Side-chain replacements in a nanobody designed against ribosomal RNA large subunit methyltransferase H

The target was ribosomal RNA large subunit methyltransferase H.

Target sequence: MRIIVLSVGRLRPPFSDDVQHYQRLLARHYRLQLIEVREDEAVAKRLPERAFVSRLDRGGRAYDSQEFARWLEERRMSGLDLCFVIGGPYGHGPGIEHVDHLLSFGPATLPHQLARVVLLEQIFRGHKILAGEPYHH

Starting nanobody, numbered sequentially along the chain: EVQLVESGGGVVQPGGSLRLSCAASGFTFSHRAMSWVRQAPGKGPEWVSRILYDGSQKYYADSVKGRFTISRDNSKNTLYLQMNSLRPEDTALYYCARWSYRKGRFDSSSQGTLVTVSS

This is the structural model for those sequences.
């Protein structure tokens, strides 16, 4: 399964170090692609056509770690690539990108750089659960 | 080939109800968000409602909120729109759609279904 993380905005230190850490850990197990765009309007042009698209949104669906691991396995079994979107146009009306799923890491709004770190950590945790491997933080 | 076929339109009086259906084929329906879009005579397309892949998350335009209900049956590859308390301004061609990111447009071959609300 290819995992694509499409983000609006530039990644900066110290968050870039944390993202690199999880990117290296995940690259052993997934084909991971990180894409940055400058502005919300550029998101739609970079979305892959043959992917399940999940956007991070505080009003989205929240999972505990076991639920998220099962959801990742469902995505893997679908045969589609998995694309996470951080940023982009908000709302659900005309001129808004279509997504298949909205994902939440809780009711609080996360800054976009922290959201990237949290997403990659959660994917890695989900992988460890699916593999039956212990995970220390 | 993606196919989307709408049905259930017709002529109703203000305050009436209709239920629209959309039969889908040519893609894995249960993996995709679906939308209803309408186009009134002489106007551009207006997004009406969206339902996410498993039916658990639903969204509505302000103009229809509280009156319309979107739903899906993934076992039948069918999308629905229950329209209650219909108003003359709801008169439009209604169509279901899936967005194509690569094409930058709705991925649909449908002609839609006409809803006319007149006294």
């Amino acid at each position: 399964m290819r995992i694509i993380v499409l983000s609006v905005g530039r990644l900066r230190p110290p968050f870039s170090d944390d993202v690199q850490h999880y990117q290296r850990l995940l690259a052993r197990h997934y084909r991971l692609q990180l894409i940055e765009v400058r502005e919300d309007e550029a998101v739609a042009k970079r979305l892959p056509e043959r992917a399940f698209v999940s956007r991070l949104d505080r009003g989205g669906r929240a999972y505990d770690s076991q639920e998220f691991a099962r959801w990742l396995e469902e995505r893997r079994m679908s045969g589609l690539d998995l694309c996470f979107v951080i940023g982009g146009p908000y709302g659900h009306g005309p001129g808004i990108e279509h997504v298949d799923h909205l994902l939440s890491f809780g009711p609080a709004t996360l800054p976009h750089q922290l959201a990237r770190v949290v997403l990659l950590e959660q994917i890695f945790r989900g992988h460890k659960i699916l593999a039956g491997e212990p995970y220390h933080h | 080939e993606v196919q989307l076929v709408e049905s259930g339109g017709g002529v109703v009086q203000p305050g009436g109800s209709l239920r629209l259906s959309c039969a889908a084929s040519g893609f894995t329906f249960s993996h995709r968000a679906m939308s209803w879009v309408r186009q009134a005579p002489g106007k551009g397309p207006e997004w009406v409602s969206r339902i996410l892949y498993d039916g658990s998350q639903k969204y509505y335009a302000d103009s229809v909120k509280g009156r319309f209900t979107i739903s899906r049956d993934n076992s039948k590859n069918t999308l629905y729109l229950q329209m209650n308390s219909l108003r003359p301004e709801d008169t439009a061609l209604y169509y279901c759609a899936r967005w194509s990111y690569r094409k930058g447009r709705f991925d649909s071959s449908s002609q839609g279904t006409l809803v006319t609300v007149s006294s």

Every structure and binding outcome described here was computed, and none rests on an experimental measurement.

Trial 1 made the replacement R50L, which left the binder's predicted hold on the target looser than that of the baseline, at this point the starting design. At the edge of the binder's CDR2, a long, positively charged side chain became a shorter hydrophobic one. Neither version could be placed reliably on the target, so no particular contact explained the decline. Arg50 was kept.

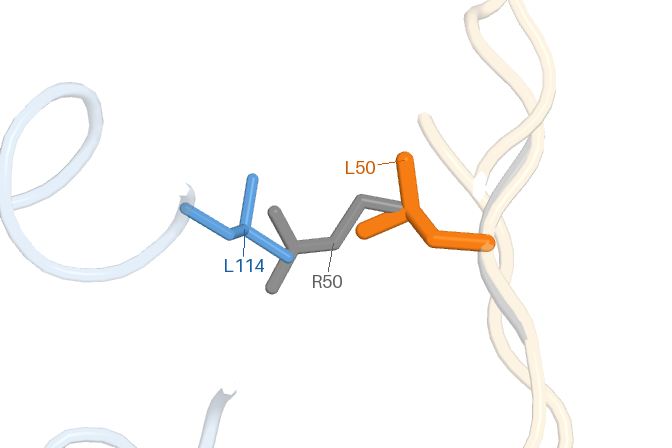
R50L near target Leu114, with the old binder laid onto the new pose, the old side chain in gray, the new one in orange and the target residue in blue. These views use one predicted model apiece and draw its polar contacts as dashes; the discussion ignores those that don't recur across predictions.

Trial 2 tested W99F, and in silico the variant's affinity was on par with the baseline. Phenylalanine kept an aromatic ring near the start of the binder's CDR3 but gave up the larger surface and ring NH of tryptophan. The binding mode was uncertain with either residue, so the tie was weak evidence that the two rings were interchangeable. Trp99 stayed.

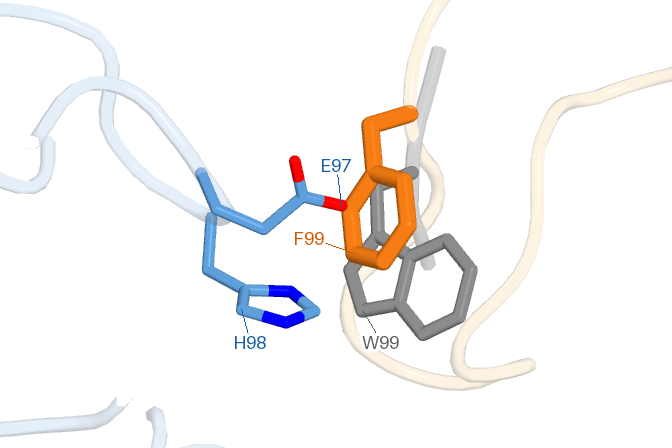
W99F, shown with target Glu97 and His98.

Trial 3 introduced Y53G, which for this binder was predicted to hinder binding. The replacement removed a whole phenolic side chain from CDR2 and gave the backbone more freedom. Lost surface or a floppier loop could each have been costly, but without a dependable structure for either complex, the cause remained open. Tyr53 was retained.

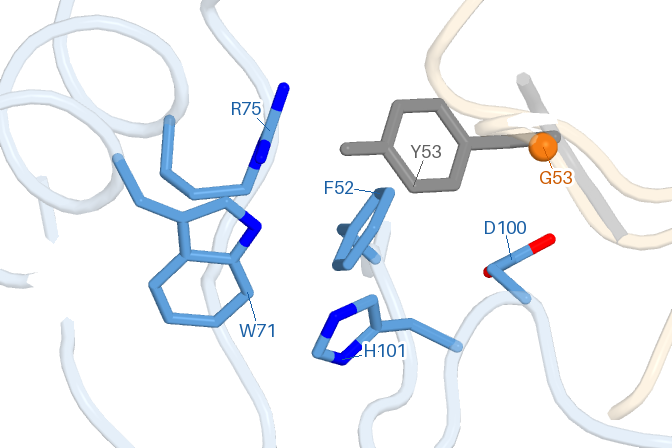
Y53G, shown with target Phe52, Trp71, Arg75, Asp100 and His101.

In trial 4, L52F reduced the modelled binding. This CDR2 position stayed hydrophobic, while its branched aliphatic side chain became a larger, flat ring. That suggested a sensitivity to size or shape, although neither design docked clearly enough to reveal a clash. The baseline did not change.

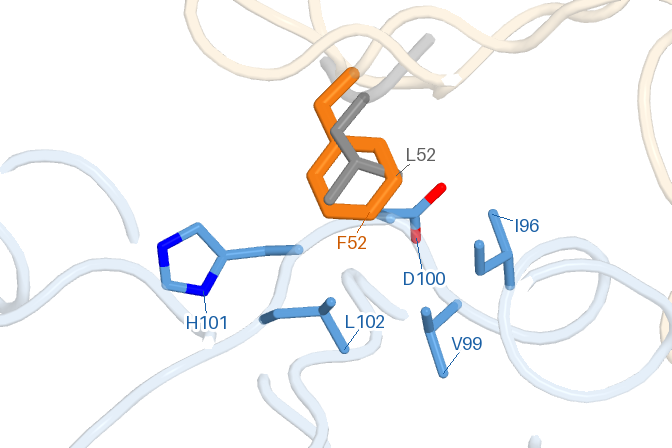
L52F, shown with target Ile96, Val99, Asp100, His101 and Leu102.

Trial 5 made D54Y, with which binding to the target was expected to be poorer. The binder's CDR2 lost a short acidic side chain and gained a bulky, neutral aromatic one. Both complexes were again poorly defined, and the effect of charge could not be separated from that of size. The starting design remained the baseline.

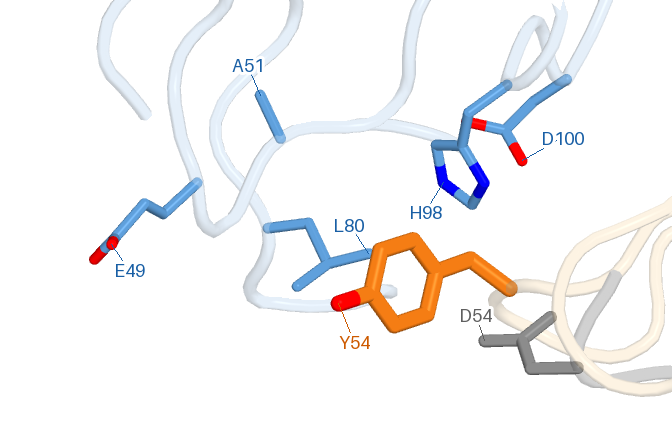
D54Y, with the old binder laid onto the new pose, beside target Glu49, Ala51, Leu80, His98 and Asp100.

In trial 6, G104Q left the binder's predicted hold on the target tighter than the baseline's. With glycine at this CDR3 position the nanobody had no well-defined placement. With glutamine it had one, and the new side chain lay against target Ala44, in a helix. The methylene groups of glutamine suit a small nonpolar partner such as alanine. Replacing glycine also restricts the backbone, so the gain may have come from a steadier loop as well as from the contact. G104Q was carried forward.

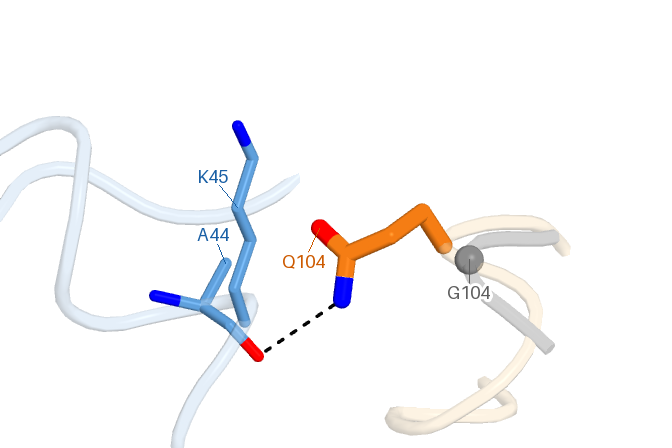
G104Q, shown with target Ala44 and Lys45.

Trial 7 tested W99H, and the variant's computed affinity declined steeply relative to the new baseline. Binder Trp99 had rested against target His98, whereas the histidine variant no longer settled into a reliable complex. Histidine is smaller and more polar than tryptophan, and probably made a poorer packing partner for the target's ring. The earlier tie with phenylalanine was compatible with a need for a nonpolar aromatic face, though it came from a design with no clear binding mode. Trp99 was kept.

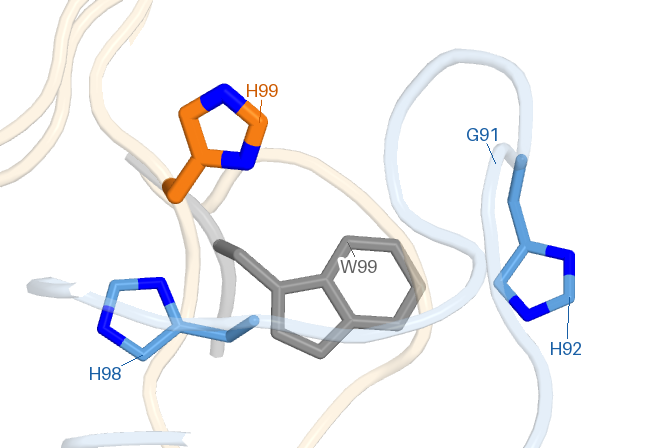
W99H, shown with target Gly91, His92 and His98.

Trial 8 introduced Q57N, which was predicted to help binding. In the binder's CDR2, Gln57 had only grazed target Gly59, Gly60, Arg61, His101 and Leu102. Asn57 carried the same amide on a shorter stem and brushed Leu102 alone.

The more substantial changes lay elsewhere. Binder His31 gained a hydrogen bond to target Arg75, and binder Tyr53 came to rest against target Asp100. Meanwhile, His31 lost its packing with target Leu80, and binder Gln104 lost its packing with target Ala44. The shorter side chain may have let the nanobody seat itself a little differently, and the Ala44 contact was evidently dispensable in that arrangement. Q57N joined G104Q in the baseline.

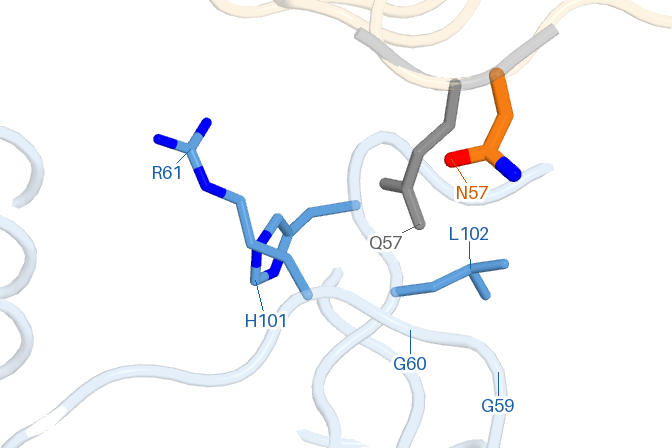
Q57N, shown with target Gly59, Gly60, Arg61, His101 and Leu102.

Trial 9 repeated L52F on the updated baseline, and in this binder it sharply reduced predicted binding. Binder Leu52 had nestled against target Asp100, His101 and Leu102, where a loop runs into a strand. With phenylalanine, the nanobody's position became uncertain. The replacement had now done harm in two backgrounds, which suggested that a rigid ring fitted this space less well than leucine. It was not adopted.

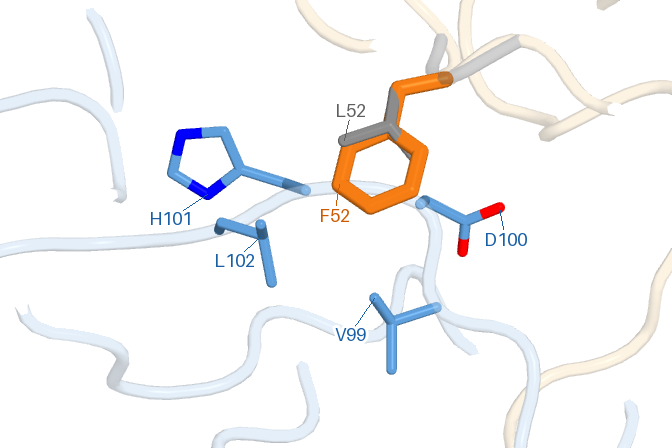
L52F, with the variant laid onto the earlier design's pose, beside target Val99, Asp100, His101 and Leu102.

Trial 10 made F106R, with which binding was expected to be far poorer. Phe106, late in the binder's CDR3, had packed against target His98, the same residue that binder Trp99 touched. The arginine variant gave no trustworthy complex. A flexible, charged side chain is costly to shield from water and probably could not stand in for the phenyl ring beside that histidine. Phe106 stayed.

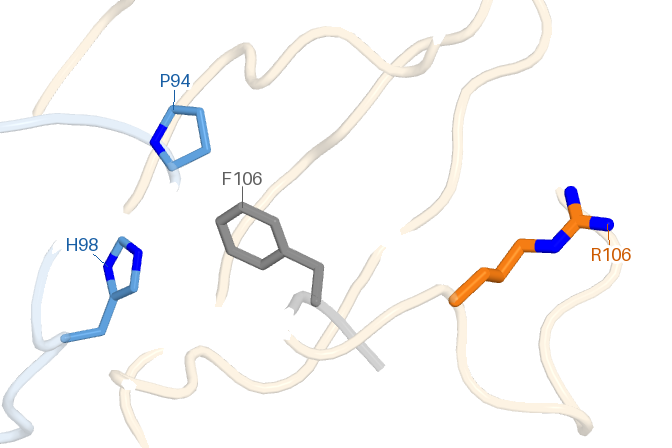
F106R, with the variant laid onto the earlier design's pose, beside target Pro94 and His98.

In trial 11, W99L left the modelled hold on the target much looser than the baseline's. Where binder Trp99 had packed against target His98, leucine only skimmed His98 and Gly95. The neighbouring CDR3 residues also lost their hydrogen bonds to target Glu49, made by Ser100 and by the backbones of Tyr101 and Arg102. New packing of binder Arg102 against Glu49, and of binder Gln104 against target Ala44, did not make up the difference.

Hydrophobicity alone therefore seemed insufficient at position 99. The broad ring may have both covered the target histidine and held the adjoining loop in position for hydrogen bonding. Trp99 was again retained.

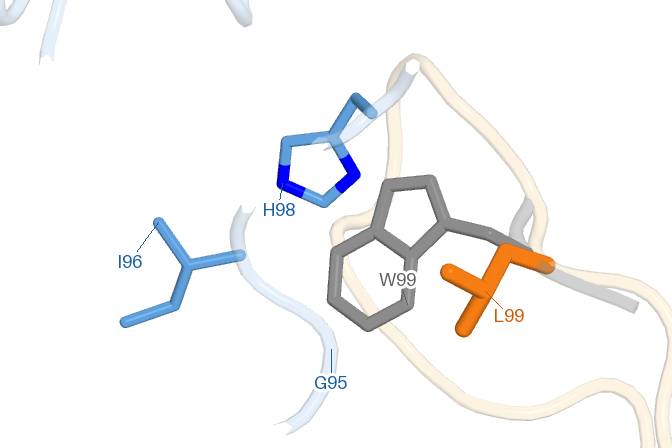
W99L, shown with target Gly95, Ile96 and His98.

Trial 12 tested D54E, and in silico the variant's affinity fell far below the baseline. Binder Asp54 had formed a salt bridge with Arg61 in a target loop. Glutamate preserved the negative charge and added only a methylene group, yet the variant could not be placed with confidence. The pairing, or the shape of CDR2 around it, apparently depended on the short reach of aspartate. That reading also fitted the earlier decline with tyrosine. Asp54 was kept.

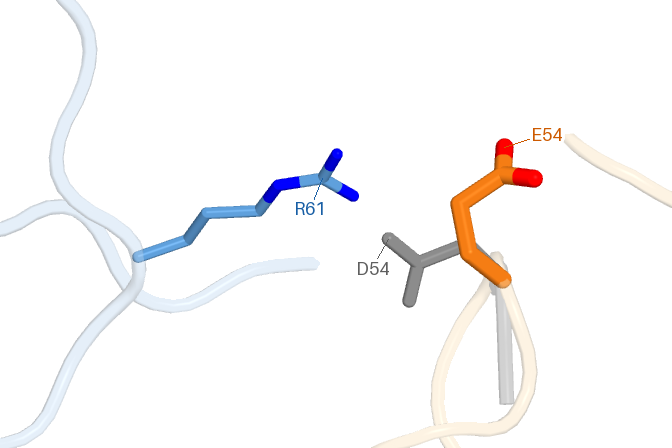
D54E, with the variant laid onto the earlier design's pose, beside target Arg61.

Trial 13 introduced L52T, which was predicted to hinder binding severely. Binder Leu52 had spanned target Asp100, His101 and Leu102, while the smaller, more polar threonine packed against Asp100 only. Binder Asn57 picked up packing with Leu102 and a hydrogen bond to the backbone of target Gly59. However, the hydrogen bonds from binder His31 to target Arg75 and from binder Ser100 to target Glu49 disappeared. Taken with the phenylalanine results, this pointed to a site suited to a medium-sized aliphatic side chain. Leu52 remained.

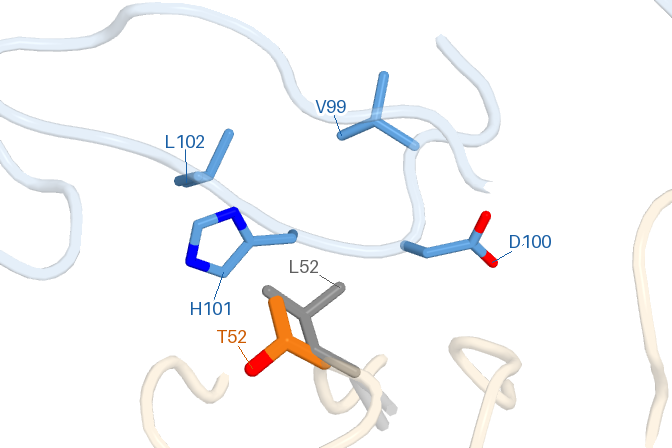
L52T, shown with target Val99, Asp100, His101 and Leu102.

In trial 14, S100Y greatly reduced the computed binding. Ser100, in the binder's CDR3, had been hydrogen-bonded to target Glu49, and with tyrosine there was no longer a clear binding mode. Both residues carry a hydroxyl, but tyrosine holds it at the far end of a large ring. It probably could not reproduce the close approach of serine and may have crowded the loop. The baseline was unchanged.

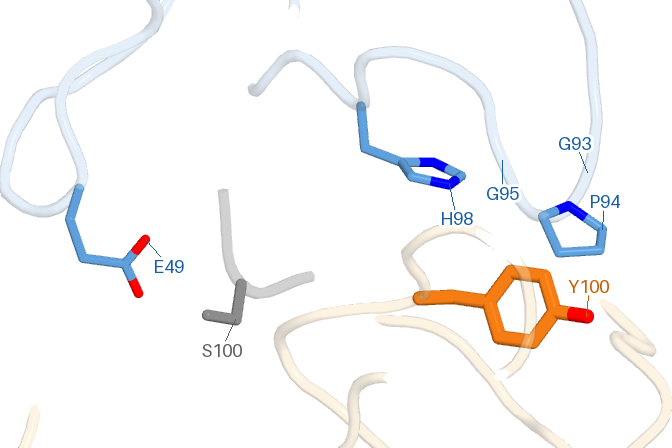
S100Y, with the variant laid onto the earlier design's pose, beside target Glu49, Gly93, Pro94, Gly95 and His98.

Trial 15 made R32K, with which binding to the target was expected to be better. Arg32, in the binder's CDR1, had formed a salt bridge with target Asp100. Lysine kept that bridge, packed against Asp100 as well, and added a hydrogen bond to the backbone of target Ala51, in a strand. Since the charge was the same, the gain was plausibly a matter of fit, with a compact ammonium group reaching both partners more easily than a broad guanidinium. R32K was added to the baseline.

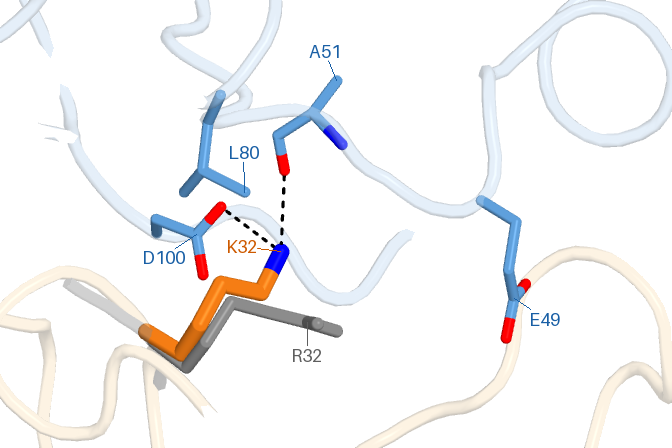
R32K, shown with target Glu49, Ala51, Leu80 and Asp100.

In trial 16, H31R left the binder's predicted hold on the target far looser. His31, in CDR1, had met a target helix, forming a hydrogen bond with Arg75 and lying against Ser78. The arginine variant had no reliable placement. Neutral histidine can accept a hydrogen bond from an arginine, whereas a second arginine side chain cannot and brings a like charge. That mismatch, along with the extra length, was a likely cause. His31 was retained.

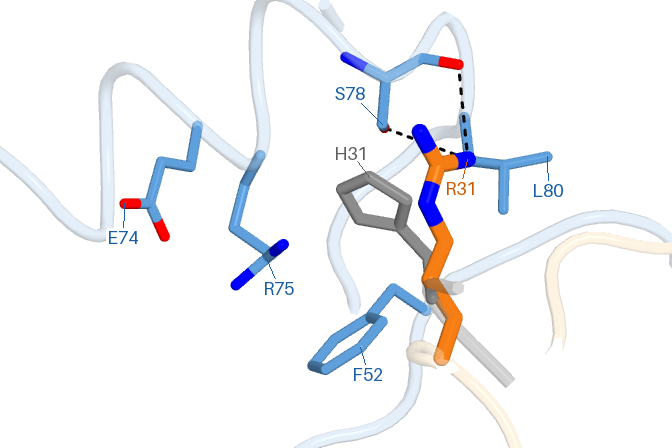
H31R, shown with target Phe52, Glu74, Arg75, Ser78 and Leu80.

Trial 17 repeated R50L, and the variant's computed affinity declined steeply relative to the baseline. Binder Arg50 had made only glancing contact with target Gly91, His92, Gly93 and His98, yet with leucine the complex became ill-defined. Such light contacts did not explain so large a loss. Arginine may have contributed through its charge or by supporting nearby binder residues, and the direction agreed with trial 1. Arg50 stayed.

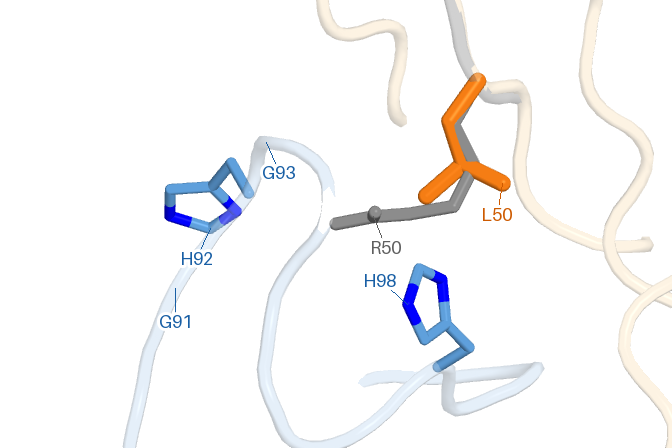
R50L, with the variant laid onto the earlier design's pose, beside target Gly91, His92, Gly93 and His98.

The best design overall was the one from trial 15, carrying R32K, Q57N and G104Q. Its predicted binding was far better than that of the starting nanobody, and its interface was modelled with confidence.

Final sequence: EVQLVESGGGVVQPGGSLRLSCAASGFTFSHKAMSWVRQAPGKGPEWVSRILYDGSNKYYADSVKGRFTISRDNSKNTLYLQMNSLRPEDTALYYCARWSYRKQRFDSSSQGTLVTVSS

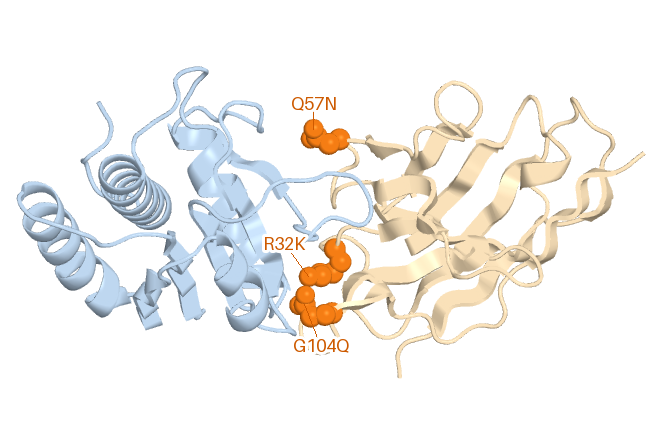
The whole final complex, with the target in pale blue, the binder in pale orange and the side chains changed by R32K, Q57N and G104Q as orange spheres.

The predictions favored a binder that gripped the target from His98 to Leu102 and made well-fitted polar contacts around that stretch. Target His98 was best served by aromatic residues, binder Trp99 and Phe106, and target Asp100 to Leu102 by a medium-sized aliphatic one, binder Leu52. Among the polar positions, the preferred binder residues were lysine at 32 for target Asp100 and the Ala51 backbone, histidine at 31 for target Arg75, a short acid at 54 for target Arg61, and a small hydroxyl side chain at 100 for target Glu49. Binder Arg50, Asn57 and Gln104 were also favored, though they made little direct contact in the final complex.

Binder Tyr53, where glycine did worse, lay against target Phe52, Arg75, Asp100 and His101 and formed a hydrogen bond with Trp71. Other modelled contacts were never tested by replacement. Binder Tyr101 packed against target Leu47, Val53 and His98, and binder Trp47 and Tyr59 met the target loop around His92. The binder backbone formed hydrogen bonds from Ala33 to target Asp100 and from Tyr101 and Arg102 to target Glu49.

In the binder, the predictions argued against histidine or leucine at 99, arginine at 31 or 106, leucine at 50, threonine at 52, and bulky rings at 52, 54 or 100. Chemical similarity was an unreliable guide, since R32K and Q57N improved predicted binding while D54E greatly weakened it. In these models, the length and shape of a side chain mattered even when its charge stayed the same.